Engineer: The target is a TlpA family protein disulfide reductase from Winogradskyella: MKNFTLFLLILLFPVKQDFKINFNFGKADNSETFQAKNQYLKTIDFSKYKFNTSDGKQTIITLEEEKIYILDFWYLECAPCVKDHEVIAEYIDTKKNKKIEVIGMSIDRSKSKWETYLKTHQYNWTNYNQFGFDETLYKDLEIQLFPTYVVINSKGNILHKSNRFKQALSFVEEANLVTH

The starting design is a 74-residue minibinder: SSEEIQELIARIQENPKFQENAEYYRAGEYREASDAFFELYMEVMREIQGNPELQQFLRQEYQAFFEVLQEKMQ

Predicted complex (target, then binder):
Amino acid sequence: MKNFTLFLLILLFPVKQDFKINFNFGKADNSETFQAKNQYLKTIDFSKYKFNTSDGKQTIITLEEEKIYILDFWYLECAPCVKDHEVIAEYIDTKKNKKIEVIGMSIDRSKSKWETYLKTHQYNWTNYNQFGFDETLYKDLEIQLFPTYVVINSKGNILHKSNRFKQALSFVEEANLVTH
Amino acid sequence: SSEEIQELIARIQENPKFQENAEYYRAGEYREASDAFFELYMEVMREIQGNPELQQFLRQEYQAFFEVLQEKMQ
């Protein structure tokens, strides 16, 4: 049996399918796909995690009320990640909604290379790395492709995921779609 | 409501961007499918402004499909 969400069922059977459509449809007939869906729709409890700062310190992230955060999961050898940093930098330099914050979440295993990259580029957004800690956010979120952008509200609720900064930004800037 | 969700699904199936997404997905062009699906998602979310139940439903379905596409693109 293939694993389906509702959209997958529609995609794989392009002629009309006589499926029962209700809120629980996928849970009954597509459990593996719905389990993956449920695993990825989470609230982040930042109190569980410690982060390295670019100046060699350790910290806990505290979210400010009434802000939206775009978490940028990336690593140095990820060419599309590094290329997207140019897009992020232009957004921050030319037009910035003060309620929207970008937080870099490097998974690099070399803090020195990561710190050198940040020092060289001097990007104007907060960046963290979790090398050396047992509990890492990207593993708990099951992020396996990079870049991945995760949009959260001030309570840590995950609102959206995308593979492009411009997509994450479009989601956030459409104010009617984001309710806090 | 179940009726509103059924109507939403029918509109999505008839949207040309849904057909474009389906063609990419069937061809194994998952990056292109993901981009097309995102554009469709944003279009429909704009059309259902003011209906939080439908928006929550579509958001959950978008995120589930996003995860499927991520697995395919690995």

How does it sit?

Analyst: Binder helices 1 and 2 meet the target's hydrophobic stretch from L6 to L11. Helix 3 lies against target H160 to E174, and helix 4 runs past target F7, L41, K161 and L145. All structures and binding outcomes here are computed estimates, not measurements.

Engineer: Do R11S and Q49K together hurt or help binding?

Analyst: Neither, in the prediction. Binder position 11 has no lasting contact either way. Loop residue Q49 rests on target N176, which lysine only grazes, and the pose shifts. The starting design remains the running best.

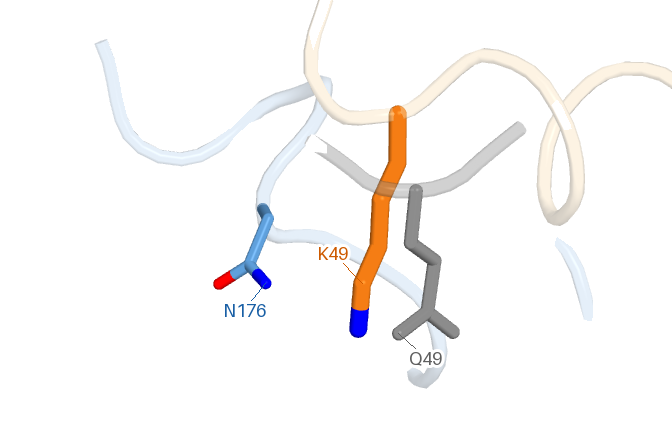
Q49K beside target N176, with the old side chain gray, the new one orange and target residues blue. Dashes in these pictures mark polar contacts in a single prediction; the text goes by what most predictions agree on, which may be fewer bonds.

Engineer: Would I5V with F37V make binding worse or better?

Analyst: Far worse, as modelled. Binder position 5 makes no stable contact before or after. In helix 3, V37 still reaches target F7, but may cover it less fully than phenylalanine.

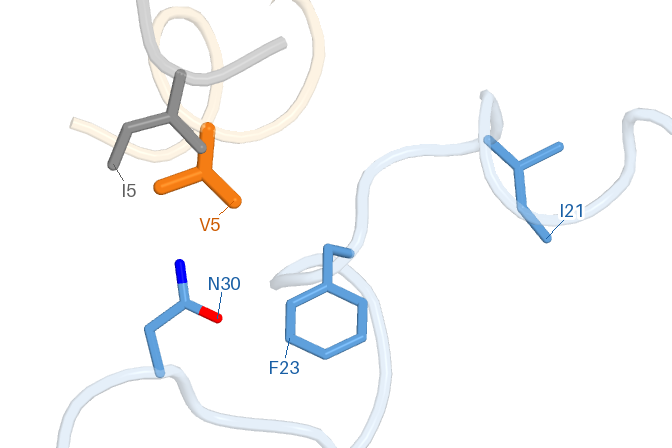
I5V with target I21, F23 and N30.

Engineer: Q56L with E71R would impair recognition. True?

Analyst: Not true; predicted recognition improves, making this the running best. In binder helix 4, position 56 stays clear of the target and R71 merely brushes target M1. Binder R59 gains target L159 while binder Y41 loses target F171. These contacts leave the improvement largely unexplained.

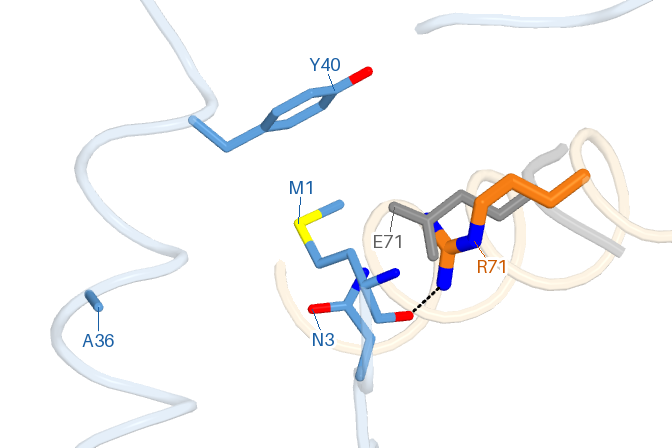
E71R with target M1, N3, A36 and Y40.

Engineer: Do R31E and Q63N hurt or help?

Analyst: They hurt predicted binding badly, leaving no reliable pose. Binder R31 sits near target R164, so reversing its charge looks attractive on paper. Binder Q63 hydrogen-bonds to target H160 and the K161 backbone, which asparagine may be too short to do. Either substitution could be responsible.

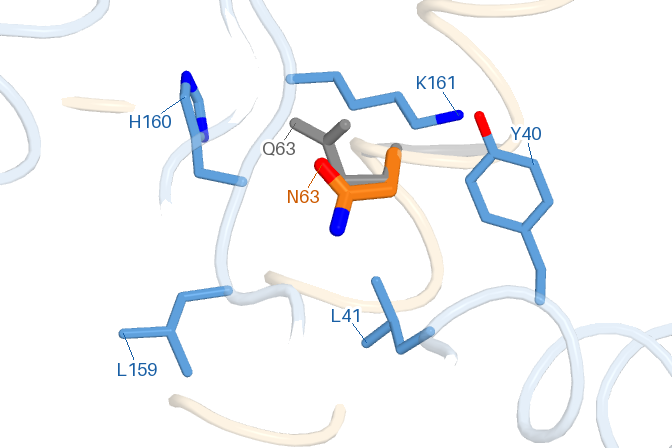
Q63N laid onto the earlier pose, near target H160 and K161.

Engineer: Is binding worse or better with Q70N and R71H?

Analyst: Neither, by prediction, so the running best stays. Binder N70 keeps glutamine's contact with target L145 and hydrogen-bonds to target N163, while H71 gives up only a faint touch on target M1.

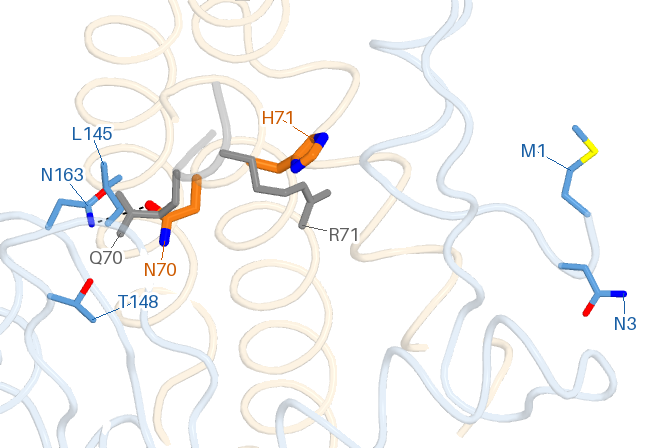
Q70N and R71H near target M1, L145 and N163.

Engineer: F18L with Y25Q would impair recognition. True?

Analyst: True, predicted recognition suffers severely, with no dependable pose. In binder helix 2, F18 covers target F7, I10 and L11, and Y25 also meets L11. Replacing both rings probably leaves that greasy patch poorly covered.

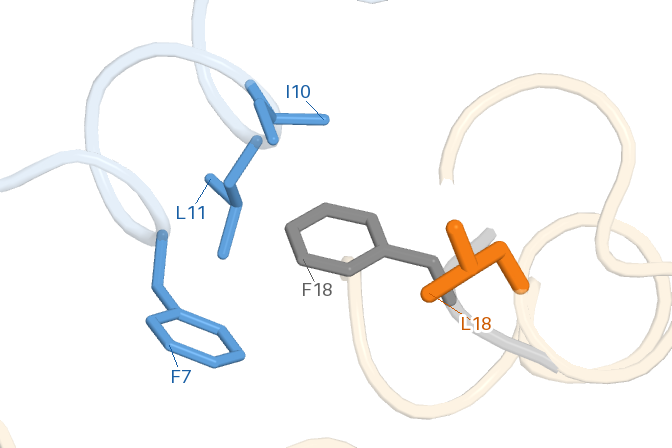
F18L laid onto the earlier pose, near target F7, I10 and L11.

Engineer: Do F18M and F57R help or hurt?

Analyst: They hurt greatly in the model. Binder M18 loses the ring's hydrophobic contacts. In helix 4, F57 lies against target L6, whereas arginine ends up near target K37, a like charge. The pose shifts, and binder E61 loses its hydrogen bond to the L6 backbone.

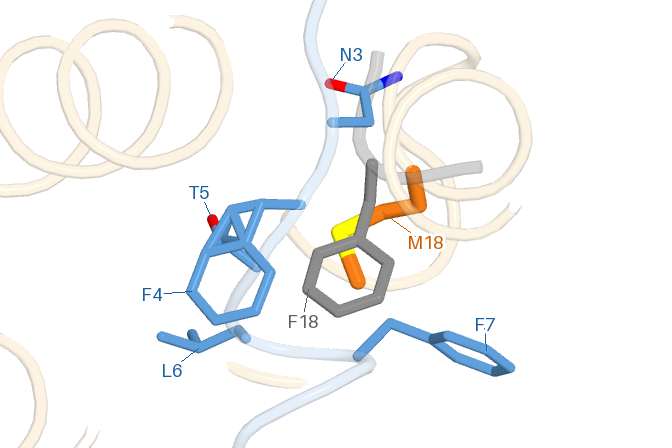
F18M with the old binder laid onto the new pose, near target N3 to F7.

Engineer: Would Y62A with M73I be worse or better?

Analyst: Predicted binding is far worse, and the mutant finds no convincing placement. Binder Y62 meets target F7, and M73 meets target L145. Alanine removes a ring and isoleucine adds branching, so either could spoil helix 4's fit.

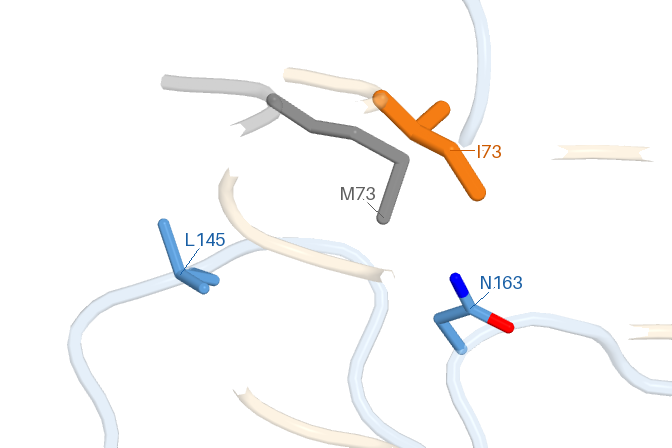
M73I near target L145 and N163.

Engineer: F38W with Q70W would impair recognition. True?

Analyst: True, and heavily so in the prediction, which yields no trustworthy pose. Binder F38 nestles against target H160, Q167 and S170, and Q70 against target L145. Tryptophan may be too bulky at either site.

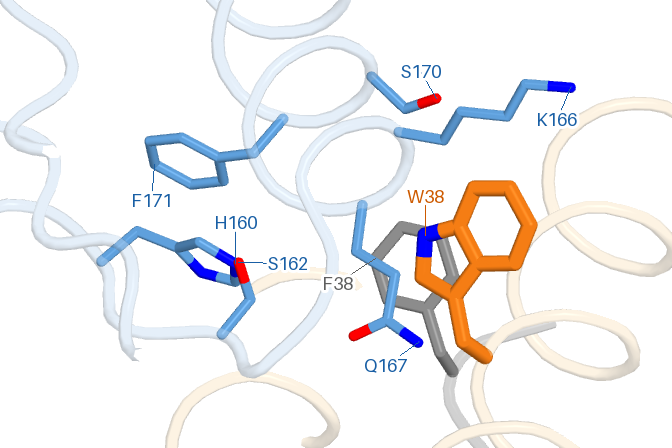
F38W among target H160, Q167, S170 and F171.

Engineer: Does Q63N with Q74M hurt or help?

Analyst: It helps predicted binding and becomes the running best. Binder N63 gives up glutamine's hydrogen bonds, only skimming target I158 to K161. At the binder's tip, M74 trades a hydrogen bond to target Q144 for packing against Q144 and L145, plausibly suiting the leucine. Binder Y41 also regains target F171. Since Q63N is tolerated here, suspicion for the earlier loss falls on R31E.

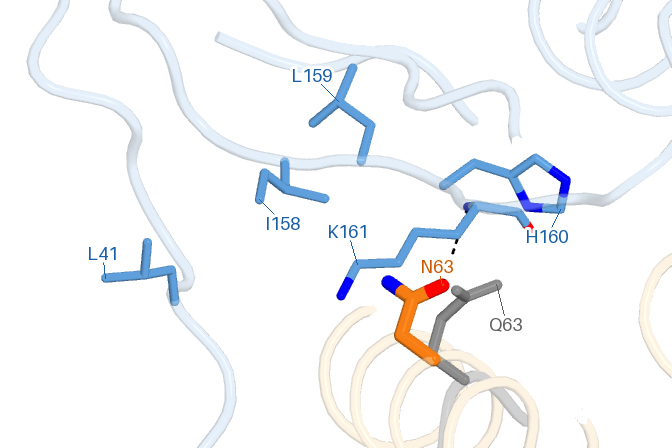
Q63N beside target I158 to K161.

Engineer: Would Q13A with F38H make binding worse or better?

Analyst: Worse, as computed. Binder Q13 lies against target I10, a contact alanine loses. Binder H38 hydrogen-bonds to target H160 and the Q167 backbone but no longer packs against H160 or S170. The new bonds apparently fail to repay the lost packing.

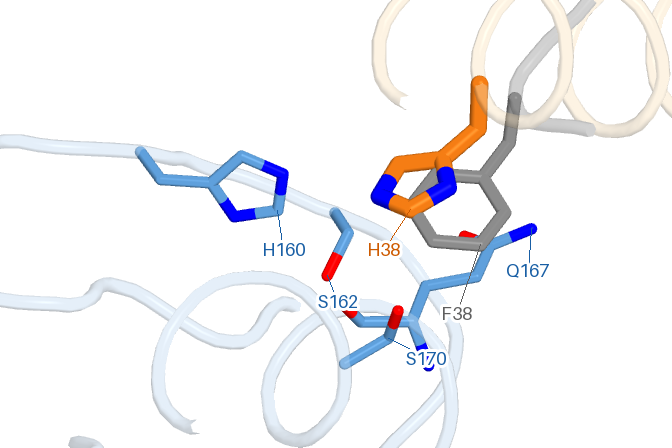
F38H with target H160, S162, Q167 and S170.

Engineer: I5A with F38M would impair recognition. True?

Analyst: True, predicted recognition drops sharply and no pose is credible. Binder I5 touches target F23 in the running best, and alanine may fall short. Flexible methionine may also fill position 38's site less well than a flat ring.

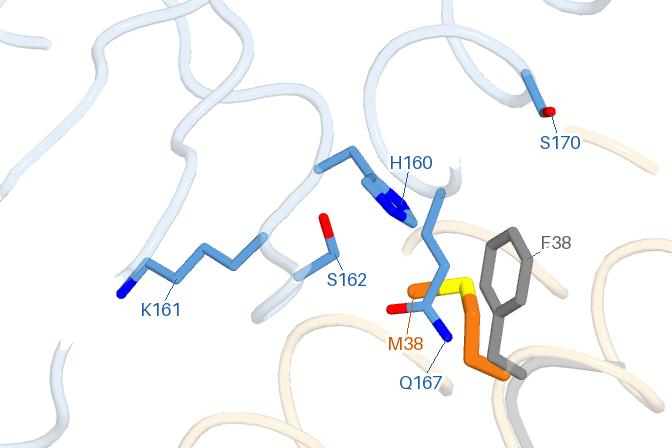
F38M with target H160, Q167 and S170.

Engineer: Do R46E and R71K hurt or help?

Analyst: They hurt badly in the model, leaving the placement uncertain. Binder R46 forms a salt bridge with target E174, and R71 now forms one with target E142. Lysine keeps its charge, but glutamate at 46 would face another acid, making it the likelier cause.

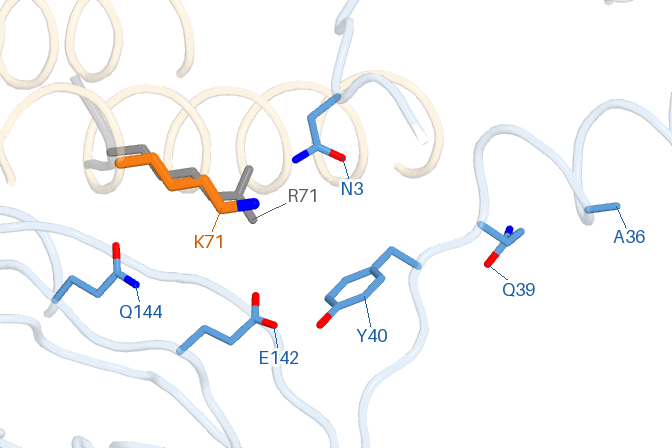
R71K near target Y40, E142 and Q144.

Engineer: Is binding worse or better with Q49K and F65Y?

Analyst: Neither, as predicted, and the running best holds. Binder K49 loses glutamine's hydrogen bond to target N176. In helix 4, Y65 leaves target F7 and L8 for F25. The pose shifts, with new contacts elsewhere perhaps offsetting those lost by helix 1.

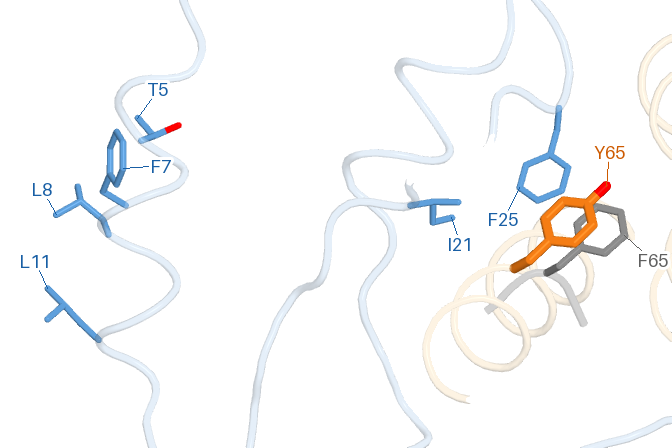
F65Y with target F7, L8 and F25.

Engineer: D35Q with A64E would impair recognition. True?

Analyst: True, the predicted loss is large. Binder D35 makes a salt bridge with target R164 and a hydrogen bond to Q167. Neutral glutamine cannot form that bridge, and bonds to target Q144 in a different pose. Binder position 64 touches target T5 either way.

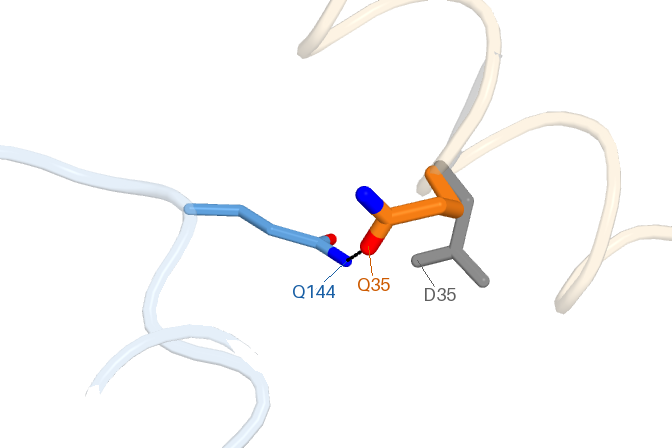
D35Q with the old binder laid onto the new pose, near target Q144.

Engineer: Do D35E and M42Y help or hurt?

Analyst: They hurt predicted binding severely. Binder E35 keeps the charge, yet only brushes target Q144. Binder M42 fits against target F171, E174 and L177, while tyrosine lands by target Y75, I107 and R109 in a different pose. Added length or bulk may disrupt helix 3's seating.

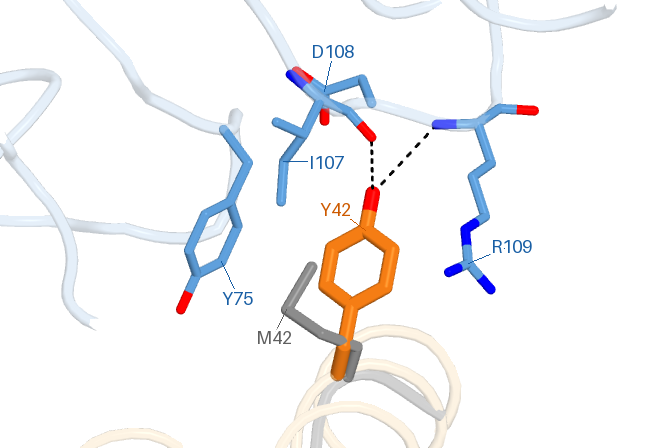
M42Y with the old binder laid onto the new pose, near target Y75, I107 and R109.

Engineer: Would Q49R with R59I be worse or better?

Analyst: Better, by prediction, giving a new running best. Binder R49 stays against target N176 but moves its hydrogen bond to the E174 backbone. Binder I59 gives up arginine's backbone bonds to target L159 and L177, and nestles against L159 and F171, likely a better match for those nonpolar residues. As the pose shifts, binder L56 reaches target L41.

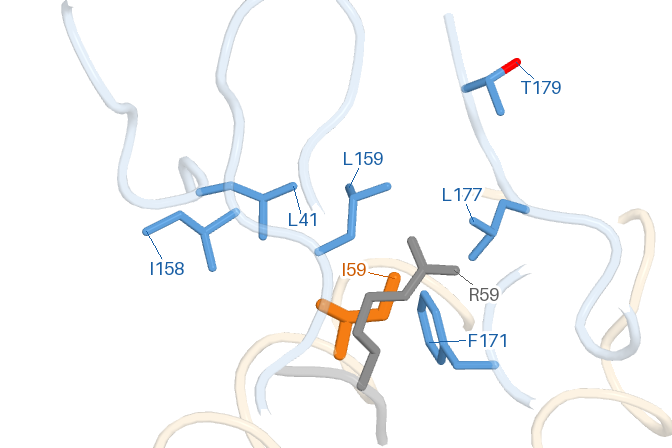
R59I with target L159, F171 and L177.

Engineer: L58N with F65Y would impair recognition. True?

Analyst: True, modelled recognition is far poorer. Binder L58 and F65 both meet target F7. Polar N58 loses contact, and Y65 moves to target F23 and F25 in a different pose. F65Y is tolerated in the earlier mutant, which points to L58N, though the backgrounds differ.

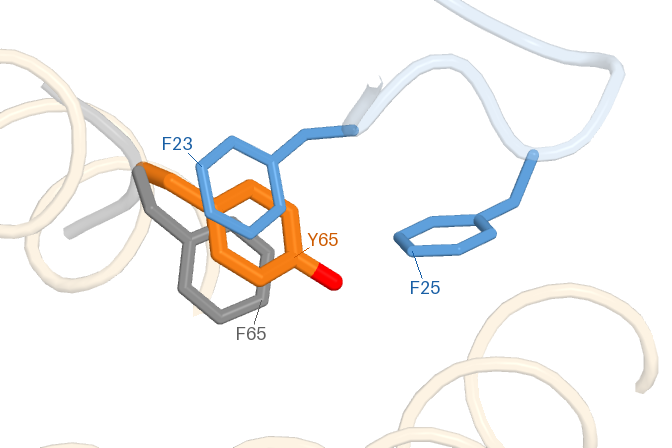
F65Y with the old binder laid onto the new pose, near target F23 and F25.

Engineer: Which design is best overall?

Analyst: The one carrying Q49R, Q56L, R59I, Q63N, E71R and Q74M. Its predicted binding is far better than the start's, with a confidently modelled interface: SSEEIQELIARIQENPKFQENAEYYRAGEYREASDAFFELYMEVMREIRGNPELQLFLIQEYNAFFEVLQRKMM

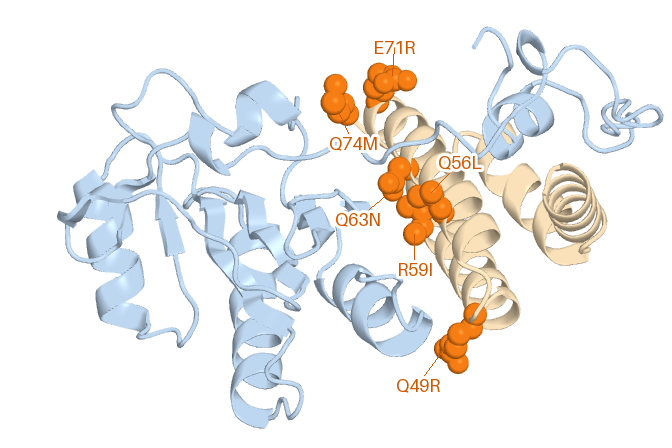
The final complex, target pale blue and binder pale orange, with side chains that differ from the start as orange spheres.

Engineer: What does this target want from a binder?

Analyst: The predictions favor large hydrophobic side chains around target F7, I10 and L11, supplied by binder F18, Y25, F37, L58, Y62 and F65. They favor phenylalanine at binder 38 against target H160, and nonpolar residues at 42 and 59 by target F171 and at 73 and 74 by target L145. Binder D35 and R46 supply opposite charges to target R164 and E174, and R49 bonds to the neighboring backbone.

Because substitutions come in pairs, individual credit remains an inference. Still, the predictions argue against stripping hydrophobic cover from the F7 patch, replacing F38, adding bulk at binder 42, or disturbing the salt bridges at 35 and 46.